Mutations in a minibinder directed at a Bacteroidales DUF2612 protein

The target was a DUF2612 domain-containing protein from Bacteroidales, possibly represented here by a single domain. Its site consisted of helices and adjoining loops, mixing charged and hydrophobic side chains. All structures and binding effects were computed, not measured, and may be in error.

Target sequence: MKDSEFYDSFEHILEDGLIKVCRGAGLVGDTLLRSDDIDGKWDDYIKDYVADAVENFNQYPEAAISWAGFLGIGVAHWWDANWQGHRNDSYSSFYGSRGWDDMDEHVLRDLLGLKLDGKEAKRISDTMLSCALATLGLLRHEGIETQTERGFFVLTRSYSVLYRIGAGIELQRLGYKAVPIQIRK

Starting binder, 67 residues: MTIKELKKEYKRLKKKLVKMLEDGEYSEKDIFKVAQQIIEVYEELKKVHPGGNDPKSMFELLQSDDD

Co-folded model of the target and the binder:
């Protein structure tokens, strides 16, 4: 199998699996809600996210994978609440007080307004952890060594999937049943 | 290398990686090589920086342009 076909296949299998994980947790429905605006921001952020993940993955692999999901949650939050005011936010606007390290807490507490030890925040965090563990499990099943060329680019695809998963979780949490191409804001 | 020199190299390599990912002309091998260089420099910074085991201290170190 060619590398591009492998990466596309891996991404597809991963996304299908992570939707099942999130559906089992009650966070998404049968399909993942998507917005072209939200998806487009990932094109702006992916390079910076990958650069952050490079040194963090070896020590914090679950966070490196799942923090992309919290970024997606954060973008979806602003898409709903005030897109005009936030559509040009820099990637670093999603950092917590320790930068990338506490992006999850910043998104949950400061953007979503959740108590970090509360039931809703825990369900989101536990599900993101489950998604990261499922991702690592798929890497292991496919025999992919993370400190290789293939591993680096498979992980890049994994971050893209986690971002979309996170955005979809937030859209459903906000009560959307379908997402129009344009939303009034 | 000094902390200042390592920090400068780290920032240079991060900018290089971002640029290579934007530019579709680089091979996967070349991109991964830069990623490996970032890891090597970052790990050396952790060893030589007194706060290397503290993520907040590392973040503060790498945010400063003047050090």

Binder helix 1 ran along target Lys47, Ala51 and Glu55. Helix 2 covered target Val54, Phe152 and Phe153, and helix 3 met the target loop around Arg98. Each candidate was made from, and compared with, the best design so far, termed the incumbent.

Tyr42Phe+Lys46Gln gave a predicted better binder than the starting design. In helix 2, Phe42 lay against target Glu55 as tyrosine had, so that contact did not require the hydroxyl. Gln46 only grazed target Gln59, to which lysine had hydrogen-bonded, while binder Pro55 gained contact with target Asp101. These changes did not clearly explain the improvement. Both mutations were carried forward.

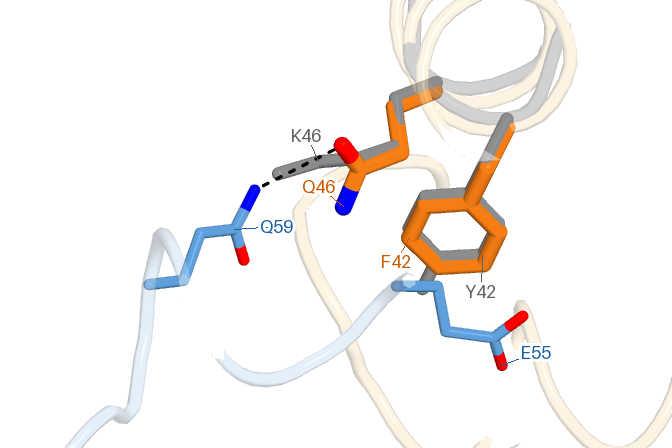
Tyr42Phe+Lys46Gln beside target Glu55 and Gln59, with old side chains gray, new ones orange and target residues blue. Throughout, dashed lines are the polar contacts of just the one model drawn; the discussion ignores those that don't recur across predictions.

The binder bearing Leu17Pro+Glu22Asn+Ile38Gln was predicted to engage the target far less tightly than the incumbent. The original residues had rested on target Ala51, Lys47 and Val54, respectively, but the candidate could not be placed reliably. Proline may have disrupted helix 1, and glutamine may have suited the hydrophobic Val54 poorly.

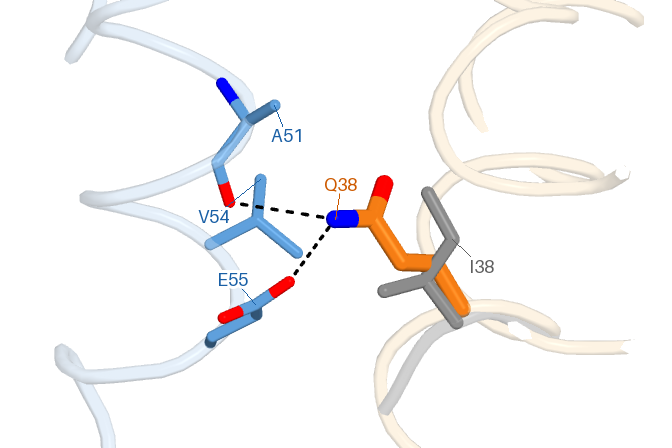
Ile38Gln with target Ala51, Val54 and Glu55.

Lys14Arg yielded a binder expected to grip the target about as firmly as the incumbent, and was not retained. Lysine, in helix 1, had formed salt bridges with target Asp52 and Glu55 and a hydrogen bond to the Ala51 backbone. Arginine bridged Asp48 and Asp52 and bonded to the Asp48 backbone, apparently an even exchange within one acidic patch.

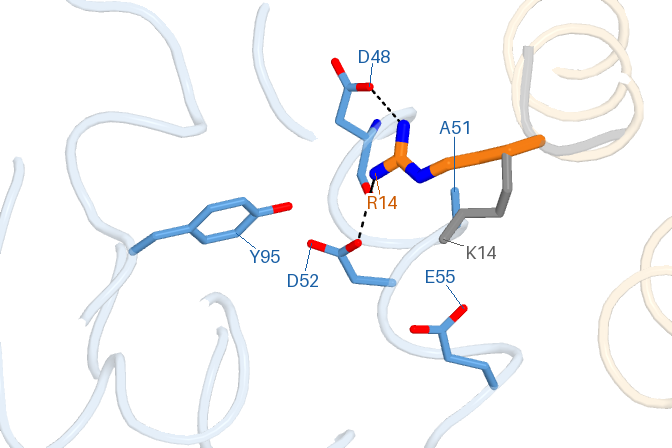
Lys14Arg with target Asp48, Ala51, Asp52 and Glu55.

Lys14Arg+Phe32Tyr+Glu40Val was predicted to improve binding and became the incumbent. Tyr32, in helix 2, kept phenylalanine's packing against target Thr148, Glu149 and Phe152 and added hydrogen bonds to the backbone of Gln147 and Thr148. Arg14 repeated its earlier contacts, and neither residue at binder position 40 touched the target consistently. The new hydroxyl was thus a plausible source of the gain, although it was not tested alone.

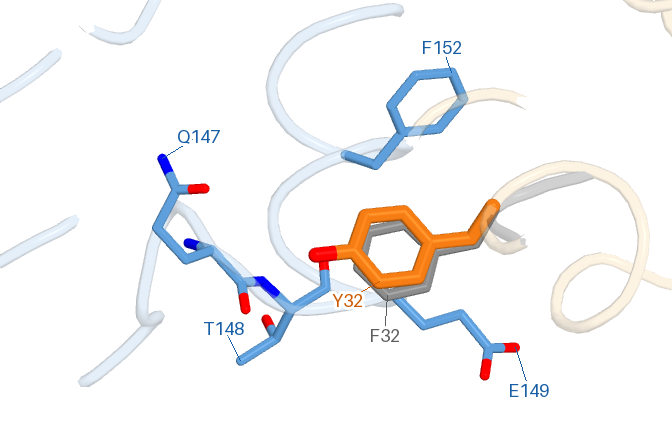
Phe32Tyr with target Gln147, Thr148, Glu149 and Phe152.

With Arg14Asp, modelled engagement was far weaker than the incumbent's. The salt bridges to target Asp48 and Asp52 disappeared, and the binder adopted a different pose, pairing Asp14 with target Arg140. The acidic patch, which had accepted either lysine or arginine, probably repelled the carboxylate.

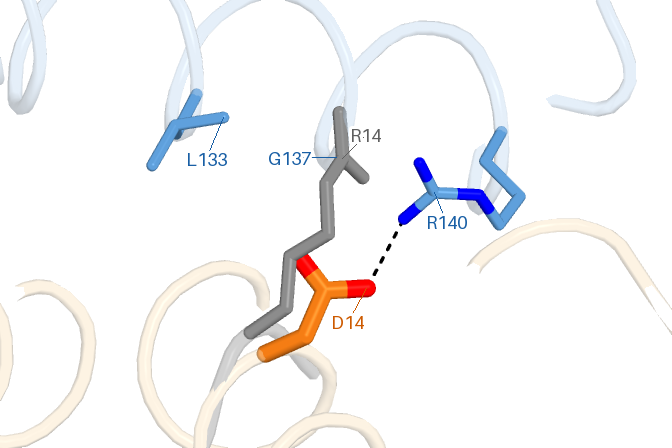
Arg14Asp with target Leu133, Gly137 and Arg140, the old binder superimposed on the new pose.

Phe42Arg produced a much weaker predicted grip. Arginine preserved the packing against target Glu55 and added a salt bridge to it, but binder Ile38 lost contact with target Val54. The charge pair apparently could not compensate for losing the aromatic ring and neighboring hydrophobic packing.

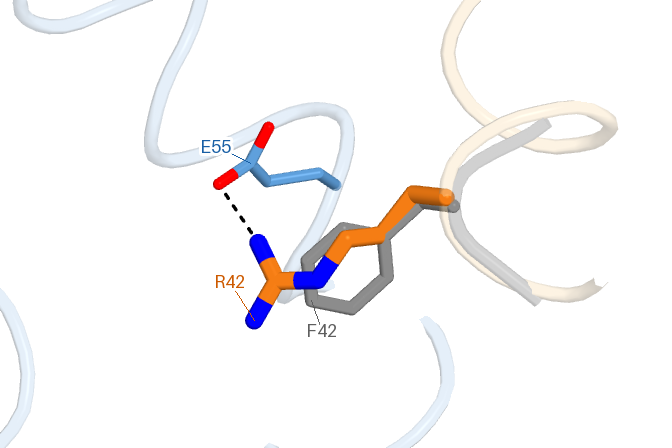
Phe42Arg with target Glu55.

Arg14Lys+Tyr32Phe+Phe42Tyr made a poorer predicted binder than the incumbent. Lys14 bridged target Glu55 in place of Asp48, Tyr42 still lay against Glu55, and Phe32 lacked the hydrogen bonds to target Gln147 and Thr148. Losing those bonds was a likely cost, though the three reversions were not separated.

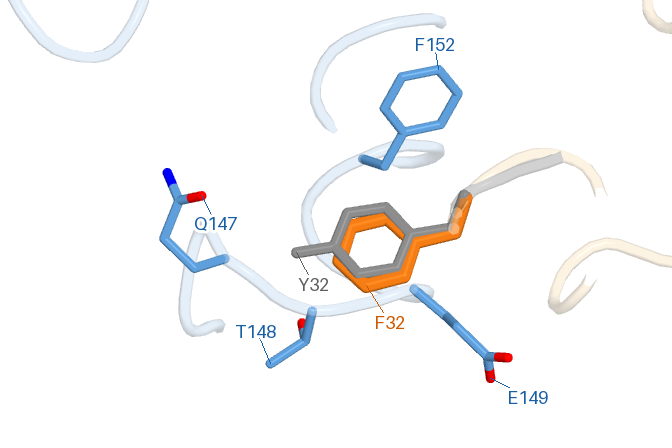
Tyr32Phe with target Gln147, Thr148, Glu149 and Phe152.

The candidate carrying Leu21Glu was computed to bind far less tightly. Leucine, in helix 1, had contacted target Lys47 and Val50, whereas glutamate kept only Lys47 and formed no salt bridge. The hydrogen bond from binder Glu28 to target Tyr7 was also lost. A carboxylate was presumably costly beside the nonpolar Val50, even with a lysine nearby.

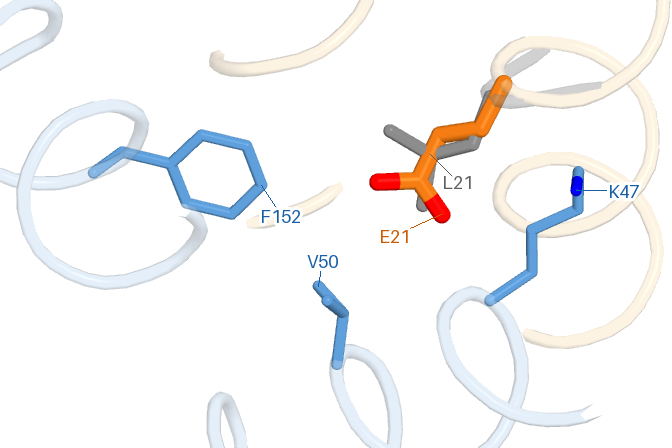
Leu21Glu with target Lys47, Val50 and Phe152.

Leu21Trp+Pro55Gln yielded a binder expected to hold the target less firmly. Tryptophan added target Ile46, Phe152, Phe153 and Thr156 to leucine's contacts, and Gln55, in helix 3, reached target Tyr60 as well as Asp101. Binder Glu22 gained a salt bridge to target Lys47, but binder Glu28 again lost its bond to Tyr7. The bulky indole may have displaced its neighbors despite touching more of the target, or removing proline may have altered helix 3.

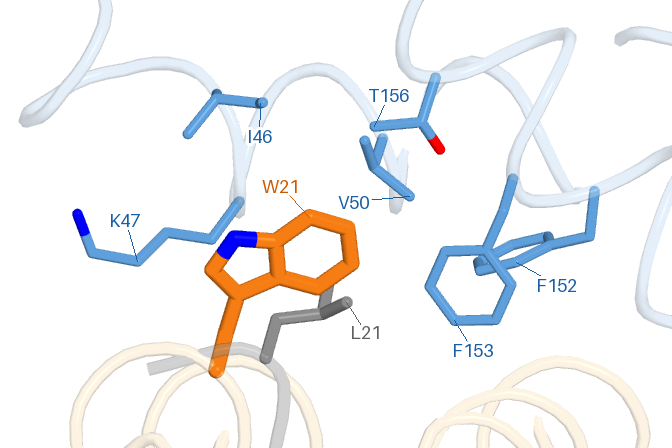
Leu21Trp with target Ile46, Lys47, Val50, Phe152, Phe153 and Thr156.

Tyr32His+Phe59Val gave a far poorer predicted binder, for which no dependable bound arrangement emerged. Tyr32 had bonded to the target backbone at Gln147 and Thr148, while Phe59, in helix 3, had covered target Tyr95, Ser97, Arg98 and Gly99. Smaller side chains may have loosened both loop contacts at once, but their individual effects were unresolved.

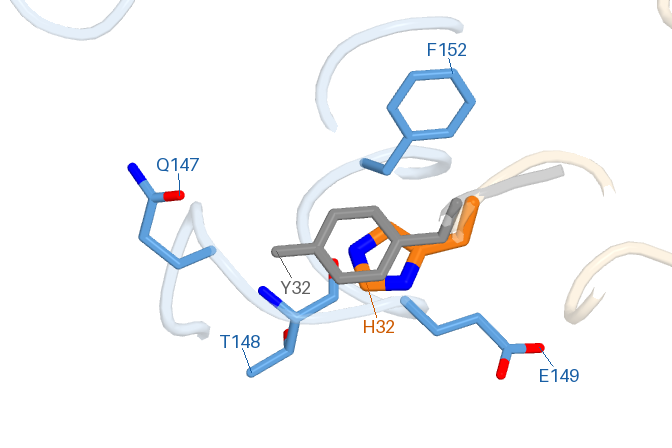
Tyr32His with target Gln147, Thr148, Glu149 and Phe152.

The binder bearing Arg14Lys+Tyr32Phe+Lys33Glu was predicted to engage less tightly than the incumbent. Binder position 33 had no stable target contact before or after. Lys14 formed salt bridges to target Asp52 and Glu55, but the hydrogen bonds from Arg14 and Tyr32 to the target backbone were gone, which may have accounted for the decline.

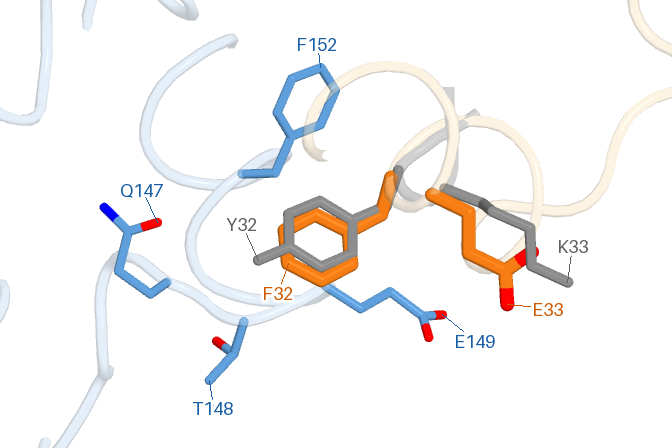
Tyr32Phe+Lys33Glu with target Gln147, Thr148, Glu149 and Phe152.

Ile31Arg greatly loosened the computed grip. Isoleucine, in helix 2, had sat against target Phe152 and Phe153, whereas arginine merely brushed Phe153. Binder Arg14 and Glu28 lost their hydrogen bonds to target Asp48 and Tyr7, although binder Glu22 gained a salt bridge to Lys47. A long, charged side chain seemed ill suited to this aromatic surface.

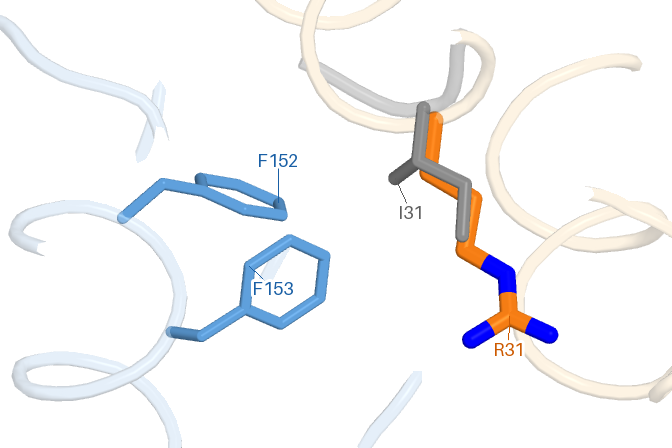
Ile31Arg with target Phe152 and Phe153.

Tyr10Arg made a better predicted binder and was carried forward. Tyrosine, in helix 1, had packed against and hydrogen-bonded to target Glu55; arginine formed a salt bridge with it instead. Binder Arg14 also shifted from target Asp48 to Glu55 and the Ala51 backbone, while keeping Asp52. A second positive charge probably complemented this acidic patch better than the neutral ring had.

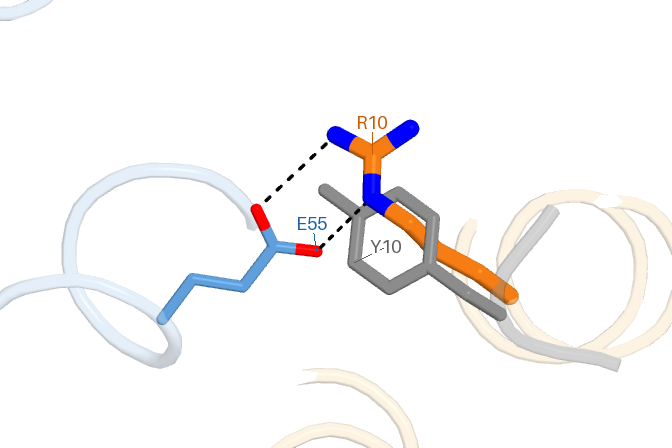
Tyr10Arg with target Glu55.

The candidate with Arg14Lys+Tyr32Phe was expected to engage less tightly than the new incumbent. Lys14 kept both salt bridges but lost the bond to target Ala51, and Phe32 could not bond to target Gln147 and Thr148. Binder Phe59 left target Tyr95, while binder Gln46 gained a hydrogen bond to Gln59. Since Lys14Arg alone had earlier changed little, the result again pointed to the Tyr32 hydroxyl.

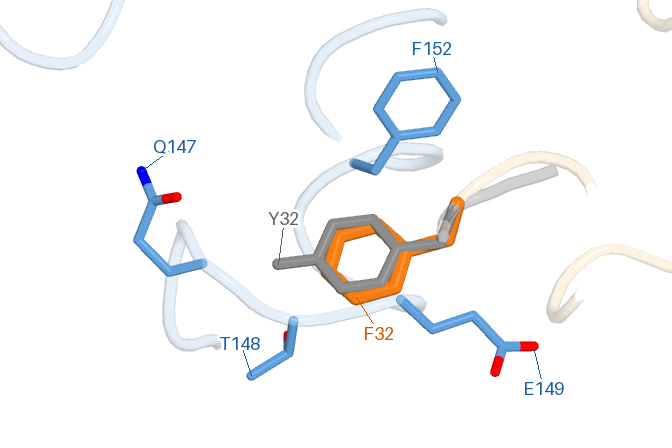
Tyr32Phe with target Gln147, Thr148, Glu149 and Phe152.

Val18Gln+Ala35Ile left the predicted grip about as firm, and the incumbent stood. Gln18 kept valine's contact with target Lys47 and added a hydrogen bond to Asp48, while Ile35, like alanine, touched target Val54 and Phe152. Binder Gln46 bonded to target Gln59, but binder Leu17, Leu21 and Ile31 lost contact with Ala51, Val50 and Phe152, respectively. The new bonds and lost packing may have cancelled out.

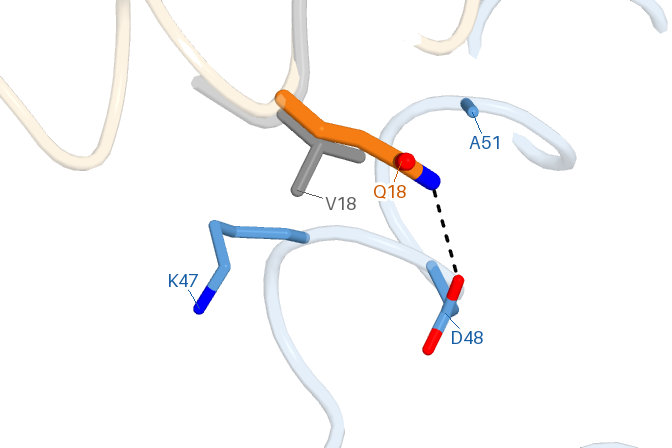
Val18Gln with target Lys47, Asp48 and Ala51.

Ile38Leu+Ile39Val+Lys56Met was predicted to bind on par with the incumbent and was not adopted. Leu38 still met target Val54 and Glu55, Val39 met Val54, and Met56 met Arg98, suggesting some latitude in side-chain shape. Binder Gln46 gained a hydrogen bond to target Gln59 as binder Arg14 lost its bond to Ala51.

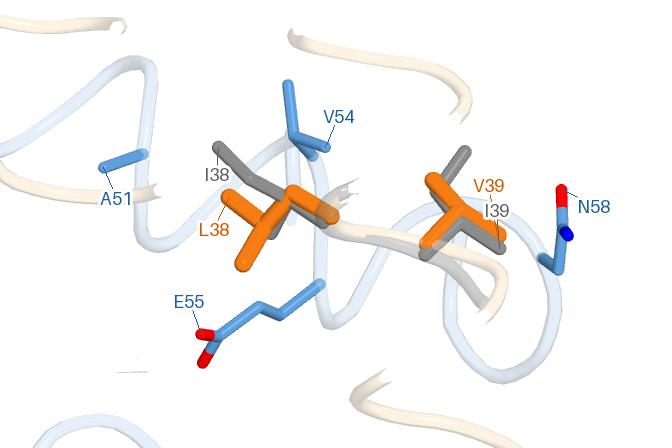
Ile38Leu+Ile39Val with target Ala51, Val54, Glu55 and Asn58.

The best design overall carried Tyr10Arg+Lys14Arg+Phe32Tyr+Glu40Val+Tyr42Phe+Lys46Gln. It was predicted to bind far better than the starting design, with a confidently modelled interface.

Final binder: MTIKELKKERKRLRKKLVKMLEDGEYSEKDIYKVAQQIIVVFEELQKVHPGGNDPKSMFELLQSDDD

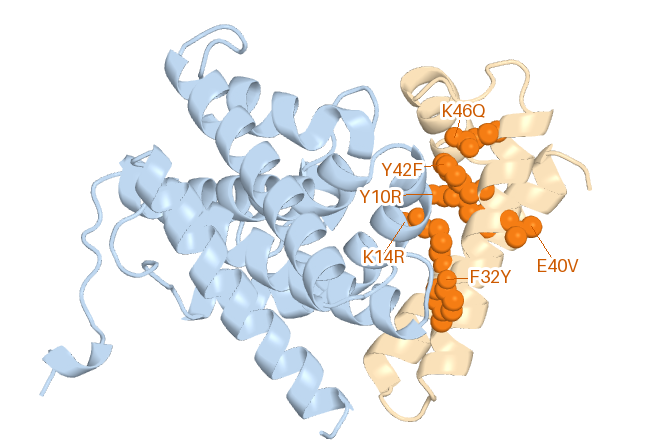
The final complex, with the target pale blue, the binder pale orange and side chains differing from the start as orange spheres.

Taken together, the predictions favored positive side chains at binder positions 10 and 14, facing target Asp52 and Glu55, and aliphatic ones at 21 and 31, against target Val50, Phe152 and Phe153. They also favored designs with Tyr32 bonding to the target backbone and an aromatic ring at 42. Binder Leu17, Ile38 and Phe59 supplied further hydrophobic packing, although none was tested alone, and positions 38 and 39 tolerated conservative substitution. The predictions argued against an acid at 14 or 21 and arginine at 31 or 42. With less certainty, because the mutations came in combination, they disfavored proline within helix 1, tryptophan at 21, and smaller side chains at 32 and 59.